The target is the flagellar secretion chaperone FliS from Photobacterium.

Target sequence: MKGTIRKKTYKKTQTSEVAGLSQYALTMRLYKEMLRRLEVCEYAMNNRPALGAKFFDLKSTSLGKVLAISAYLIETTDKSADTVISDIFIQMYTYVYQNAMDANLRVELASTQRAKEMVTKIIEVWGVIPETSRY

Starting antibody Fv, numbered sequentially along each chain: VH: EVQLEESGPELVRPGTSVKISCKASGYTFTFYFIGWVKQRPGHGFEWIGDIEPADGDTTNNEKFRGKAILTADTSSSTAYMQLSSLTSEDSAVYFCARDSDKSDGMLYWGQGTSVTVSS VL: DIVLTQAAFSNPVTLGASASISCRSSKSLEDDDGLEWLYWYLQKPGQSPQLLIYQAYLRESGAPDRFSGSGSGTDFTLRISRVEAEDVGVYYCAQSLEDPVTFGGGTKLEIK

Co-folded model of the target and the binder:
């Protein structure tokens, strides 16, 4: 039953529709969604017997979101303003993408954890970069 | 280090308004939502609404339509809630809270602001 | 609105024993992806609430590992192993599947 989703939840999952939201804030929301999904996936992998059939649903939907977001970030990162910084973030997003793919295809806890560790670092780094440097 | 400091206790008359502030520090104010909840003995917690400081957009509980107005000032990293047309039913402790990186859960809370509406 | 129901008091427990606190939702809290949008908060006497559990079973950083959440759909349980004196307070479940966000009435943990 999907009838009334929270406005906050809907807004947090949108990548392109929030007029007036800075790229700085929008990008942070995408990172947080990846982190949440990796937490769910890690839990699922550590509790597979208890979850039964729900395991594949949680794993696949969560890692699918991580793949979609990381691919979007790779594609849309602006390279024109500062190629050193943008290249570093694209490399970090690529690492997340690759490990999320491995986690999904091979059902691997270690790959899930590596992706989660990288998203955590991305959030930390993004939060200390001055807003003017984040085009 | 994340801290939310709410304004002090209020003793006010029925029919007036009060504005509660919630000053945030220790994090980037525009990265997180601020939620507001009301706590009364015997009524538990009631969610009033959320505000996204980055664009000022709010999600509001219909029970508080016309009662509570949520705003934020990014230059001072402060969220506000204005309560209007106060009655004894508005006497409560009001909390602001910042959400989590990992969920919609309220992770860091202000200390609460006591509002007493006295005839 | 989604109604969350909790008993007002837990069964009294001795220090070091386990306690369980239940929450029942008037509607399933599971979304289309299988995520459970249920939270557990502790409010100790004279303090602001503290988030313990999100997504029904994930422990928030800073919550002791003796707290665990379980359940799905409409029935949820918070378990506290090796109860300590500092665990005294009122435990609230909350949901964020739908607006408005709603809370249970709270369950006071009693130590014998």
């Amino acid at each position: 039953m999907k009838g009334t989703i929270r406005k906050k939840t809907y807004k947090k999952t949108q990548t392109s529709e929030v007029a007036g939201l800075s790229q700085y804030a929008l990008t942070m929301r995408l990172y947080k969604e990846m982190l949440r999904r990796l937490e769910v996936c890690e839990y699922a992998m550590n509790n597979r017997p208890a979850l039964g059939a729900k395991f594949f649903d949680l794993k696949s939907t969560s890692l699918g979101k991580v793949l979609a977001i990381s691919a979007y970030l790779i594609e849309t990162t602006d390279k024109s303003a500062d190629t050193v910084i943008s290249d570093i973030f694209i490399q970090m997003y690529t690492y997340v993408y690759q490990n999320a793919m491995d986690a999904n295809l091979r059902v691997e806890l270690a790959s899930t954890q590596r992706a989660k560790e990288m998203v955590t670092k991305i959030i930390e780094v993004w939060g200390v970069i001055p807003e003017t440097s984040r085009y | 280090e994340v801290q939310l400091e709410e304004s002090g206790p209020e003793l006010v008359r029925p029919g007036t308004s009060v504005k509660i502030s919630c000053k945030a520090s220790g994090y980037t104010f525009t990265f997180y939502f601020i939620g507001w909840v009301k706590q009364r003995p015997g009524h538990g917690f009631e969610w009033i609404g959320d505000i996204e400081p980055a664009d000022g957009d709010t999600t509001n509980n219909e029970k508080f339509r016309g009662k509570a107005i949520l705003t934020a000032d990014t230059s001072s990293s402060t969220a506000y809630m204005q309560l209007s047309s106060l009655t004894s039913e508005d006497s409560a402790v009001y909390f602001c809270a910042r959400d989590s990186d990992k969920s919609d859960g309220m992770l860091y809370w202000g200390q609460g602001t006591s509002v007493t509406v006295s005839s | 609105d989604i109604v969350l129901t909790q008993a007002a008091f837990s069964n009294p427990v001795t220090l070091g024993a386990s306690a369980s606190i239940s929450c029942r939702s008037s509607k399933s809290l599971e979304d289309d992806d299988g995520l459970e949008w249920l939270y557990w908060y502790l409010q100790k006497p004279g303090q602001s609430p503290q988030l313990l559990i999100y997504q029904a079973y994930l422990r928030e950083s800073g919550a002791p590992d003796r707290f665990s959440g379980s359940g799905s759909g409409t029935d949820f349980t918070l378990r506290i192993s090796r109860v300590e004196a500092e665990d005294v307070g009122v435990y609230y479940c909350a949901q964020s599947l739908e607006d408005p966000v709603t809370f249970g009435g709270g369950t006071k943990l009693e130590i014998k």

All structures and binding changes here are computed predictions, not laboratory measurements.

For the light L58Y variant, we'd expect far weaker binding than for the starting design. Light Leu58, in CDR-L2, rests against the target's helical Glu39, Val40 and Tyr43. Tyrosine may be too bulky here, though the variant yields no reliable pose to check. The start remains the parent sequence, the best design so far.

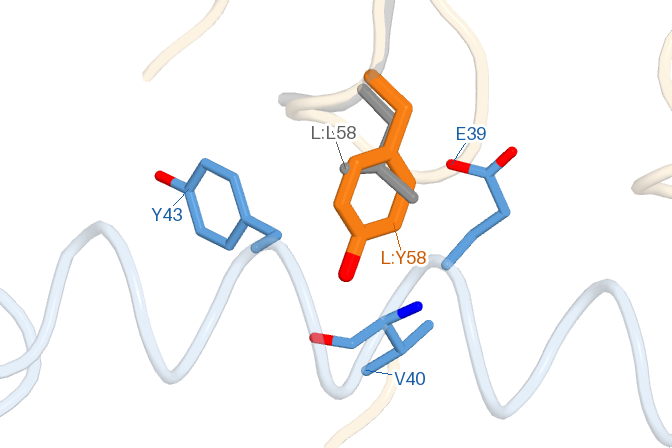
Light L58Y, laid onto the earlier pose, near target Glu39, Val40 and Tyr43, with the old side chain gray, the new one orange and target residues blue. These views use one predicted model apiece and draw its polar contacts as dashes; the text follows the consensus of the predictions, so the two can differ.

After light D99E, predicted affinity matches that of the parent sequence, which stays. In CDR-L3, Asp99 forms a salt bridge with target Arg6 and a hydrogen bond to the target's Lys7 backbone. The longer glutamate keeps neither and the pose shifts, so these bonds appear dispensable.

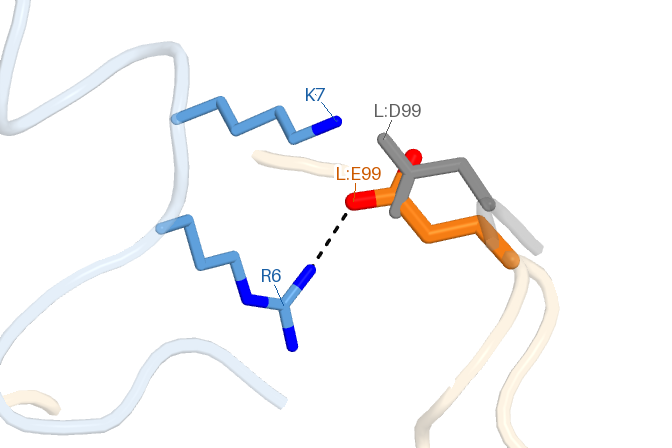
Light D99E with target Arg6 and Lys7.

The light D32Q variant is modelled to bind on par with the parent sequence and is not kept. Asp32, in CDR-L1, touches Lys2 at the target's N-terminus, while glutamine finds no lasting partner. That contact probably contributes little.

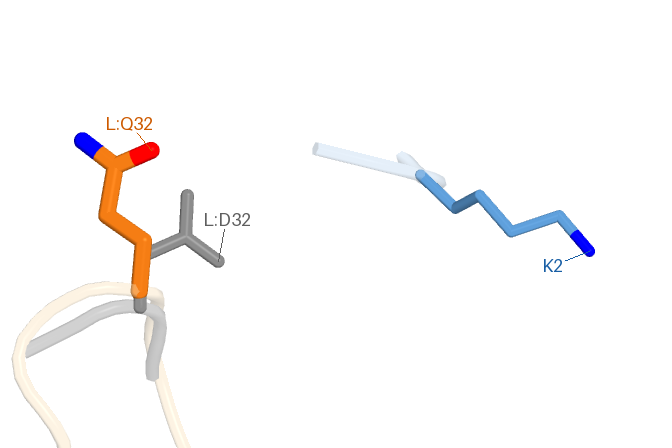
Light D32Q with target Lys2.

For light D99Y, we'd expect binding similar to that of the parent sequence, which again stays. Tyrosine gives up aspartate's bonds to target Arg6 and Lys7 and lies against target Ile5. In the shifted pose, heavy Asp104 also reaches Ile5, while heavy Phe33 and Asp99 lose target Lys8. The target's N-terminal stretch seems to accommodate several arrangements.

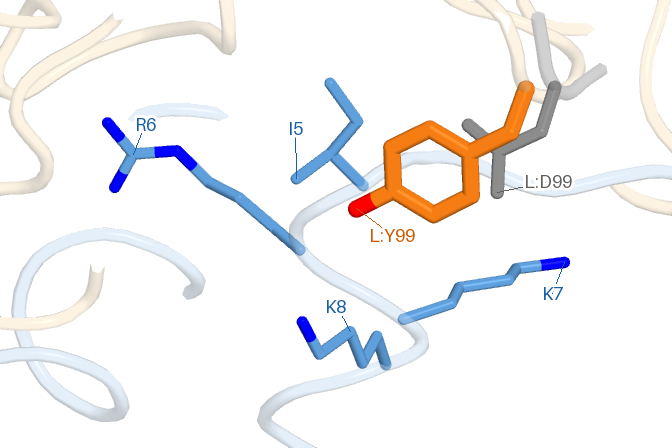
Light D99Y with target Ile5, Arg6, Lys7 and Lys8.

After light Y57L, the binder shows about the same predicted affinity, and the parent sequence is unchanged. Both side chains at this CDR-L2 position lean on target Tyr43. Although the pose moves and some contacts elsewhere lapse, a nonpolar surface seems sufficient without the aromatic ring.

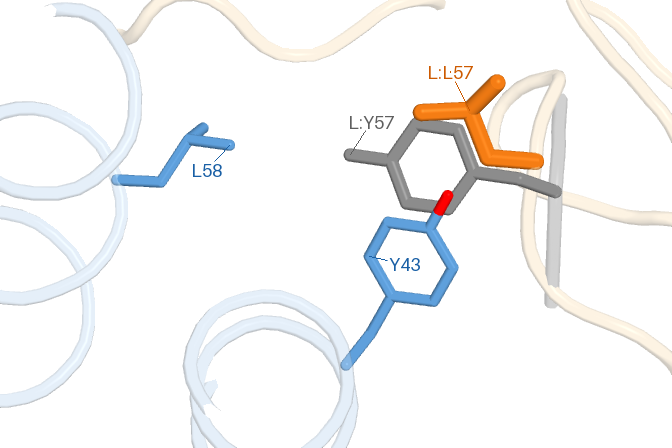
Light Y57L with target Tyr43 and Leu58.

With light S96N, computed binding is stronger, and this variant becomes the parent sequence. In CDR-L3, serine only grazes target Arg6 and Thr9, and asparagine only grazes target Lys7, so the benefit is probably indirect. Light Glu30 gains a salt bridge to target Lys54, heavy Asp55 meets target Leu21, and heavy Asp99 switches from target Lys8 to Lys32.

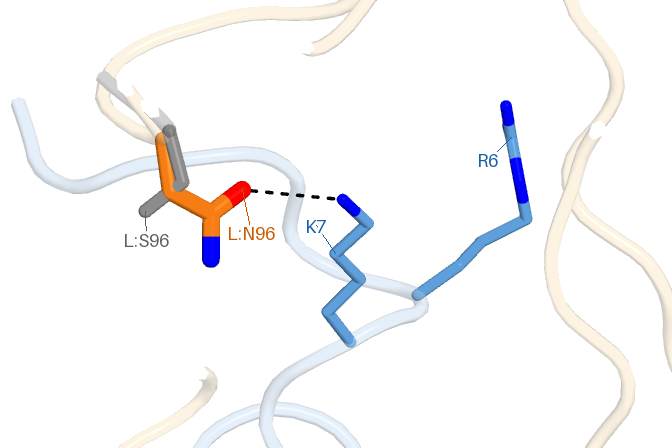
Light S96N with target Arg6 and Lys7.

For heavy F33D + light D33Y, we'd expect far weaker binding than for the parent sequence, so neither mutation is kept. Heavy Phe33, in CDR-H1, lies against target Arg6, Lys7 and Arg29. Light Asp33, in CDR-L1, forms a salt bridge with target Arg37 and both touches and makes a backbone hydrogen bond with target Thr61. The variant has no dependable pose, and the two mutations' effects cannot be separated.

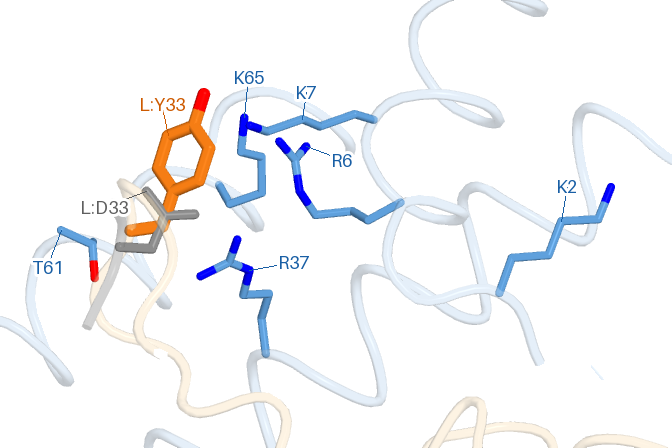
Light D33Y with target Lys2, Arg6, Lys7, Arg37, Thr61 and Lys65.

After light D33N alone, the binder shows a large loss in predicted affinity and no trustworthy pose, so the parent sequence stands. Asparagine is nearly aspartate's shape but has no charge, which suggests that the salt bridge to target Arg37 is what matters.

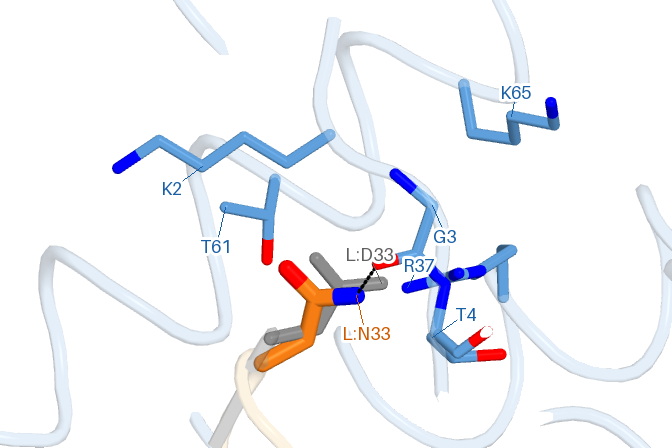
Light D33N with target Lys2, Gly3, Thr4, Arg37, Thr61 and Lys65.

The heavy F31R + heavy A54V variant is modelled to bind more weakly than the parent sequence and is dropped. Phe31, in CDR-H1, covers a largely nonpolar target patch of Tyr24, Ala25, Met28, Trp126 and Gly127. Arginine keeps only Tyr24 and adds a salt bridge to target Glu131. In CDR-H2, Ala54 brushes target Leu21, Ala25 and Arg29, whereas valine makes no consistent contact. The pose shifts, and lost nonpolar contact may explain the decline, but either mutation could be responsible.

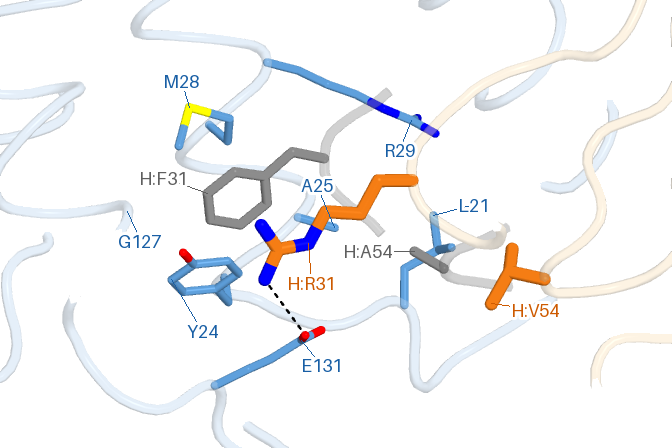
Heavy F31R + heavy A54V with target Leu21, Tyr24, Ala25, Met28, Arg29, Gly127 and Glu131.

For heavy F33Y + heavy S100D, we'd expect stronger binding, and the pair enters the parent sequence. Tyr33 sits against target Lys8, where phenylalanine met Arg6, Lys7 and Arg29. In CDR-H3, Ser100 skims target Lys32, while Asp100 has no stable partner. The pose changes: heavy Asp101 gains target Arg29 and a salt bridge to Lys32, and heavy Phe31 leaves target Met28 and Trp126. Extra negative charge may suit this basic surface, but neither mutation can be credited alone.

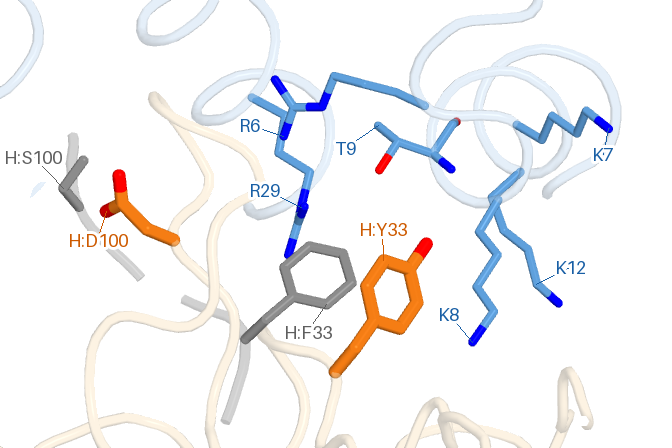
Heavy F33Y + heavy S100D with target Arg6, Lys7, Lys8, Thr9, Lys12 and Arg29.

After light L58D, predicted affinity falls far below that of the parent sequence, which stays. Leucine contacts target Glu39 and Val40, and no reliable pose emerges with aspartate. A carboxylate would plausibly repel Glu39 and cover Val40 poorly. Taken with tyrosine's result, this suggests a site that prefers a medium-sized nonpolar side chain.

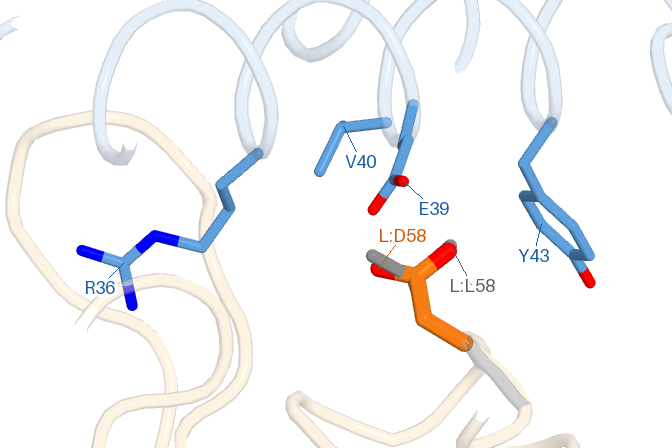
Light L58D, laid onto the earlier pose, with target Arg36, Glu39, Val40 and Tyr43.

With heavy Y33T, computed binding is level with the parent sequence, so tyrosine stays. Threonine loses the ring's contact with target Lys8, and heavy Asp101 lets go of target Arg29. An aromatic residue is apparently optional here.

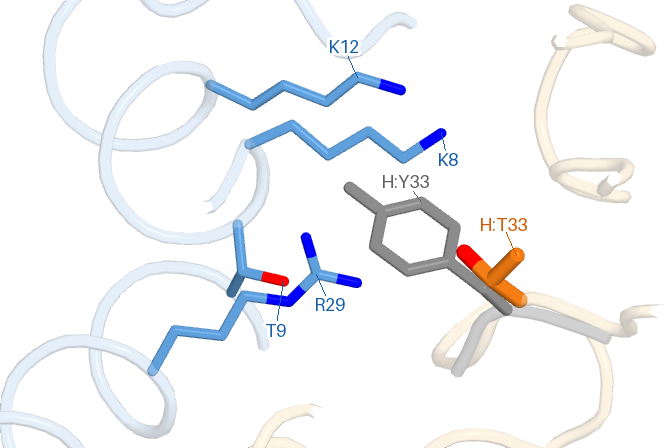
Heavy Y33T with target Lys8, Thr9, Lys12 and Arg29.

For light N96Q, we'd expect stronger binding, and this variant becomes the parent sequence. Asparagine now has no persistent contact, and the longer glutamine only just reaches target Arg6, Lys8 and Thr9. In the shifted pose, heavy Asp50 forms a salt bridge with target Arg6, and heavy Glu52 and Asp55 with target Lys11. Bridges from heavy Glu52 to target Lys12 and heavy Asp101 to target Lys32 disappear. Again the benefit seems indirect, perhaps through better seating of CDR-H2.

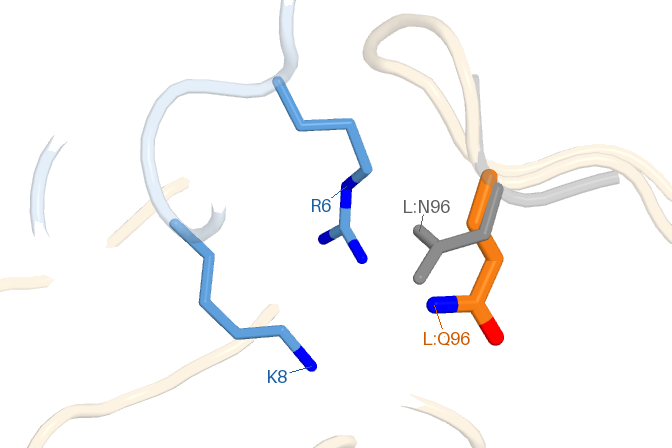
Light N96Q with target Arg6 and Lys8.

After light D33W, the binder shows a large loss in predicted affinity, and the parent sequence is retained. Tryptophan preserves the backbone hydrogen bond to target Thr61 but loses the Arg37 salt bridge and the packing against both residues. Heavy Phe31 also loses its backbone bond to target Arg29. As with asparagine, the missing charge is a likely cause.

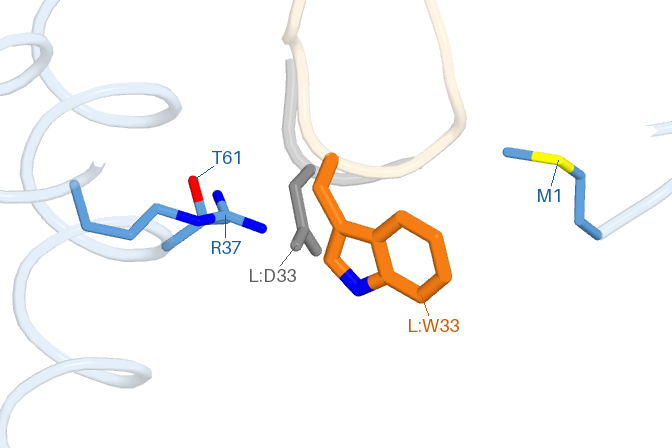
Light D33W with target Met1, Arg37 and Thr61.

The best design overall carries heavy F33Y + heavy S100D + light S96Q. It has a confidently modelled interface and is predicted to bind far more strongly than the start.

Final sequence: VH: EVQLEESGPELVRPGTSVKISCKASGYTFTFYYIGWVKQRPGHGFEWIGDIEPADGDTTNNEKFRGKAILTADTSSSTAYMQLSSLTSEDSAVYFCARDDDKSDGMLYWGQGTSVTVSS VL: DIVLTQAAFSNPVTLGASASISCRSSKSLEDDDGLEWLYWYLQKPGQSPQLLIYQAYLRESGAPDRFSGSGSGTDFTLRISRVEAEDVGVYYCAQQLEDPVTFGGGTKLEIK

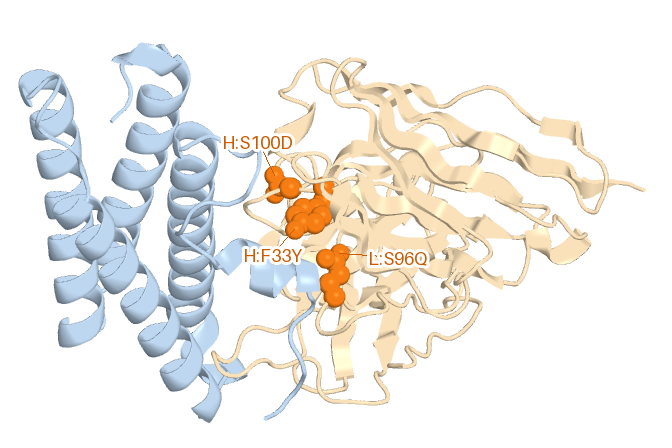
The final complex, with the target pale blue, the binder pale orange and side chains that differ from the start as orange spheres.

Against this target, the predictions favor an acidic binding surface. Heavy Asp50, Glu52, Asp55, Asp57, Asp99, Asp101 and Asp104 pair with the target's Arg6, Lys7, Lys8, Lys11, Lys12, Arg29 and Arg36, though these bridges are not tested individually. Light Glu30 and Glu36 meet target Lys54, while heavy Lys102 answers the acidic target Glu39.

The clearest preferences are aspartate at light 33, facing target Arg37, and leucine at light 58, against target Glu39 and Val40. Glutamine is favored at light 96. Heavy Tyr33 with Asp100 is supported as a pair, as is keeping heavy Phe31 and Ala54 beside the target's nonpolar patch. Light 32, 57 and 99 and heavy 33 tolerate some change. Above all, the predictions argue against removing the charge at light 33 or placing a bulky aromatic or acidic side chain at light 58.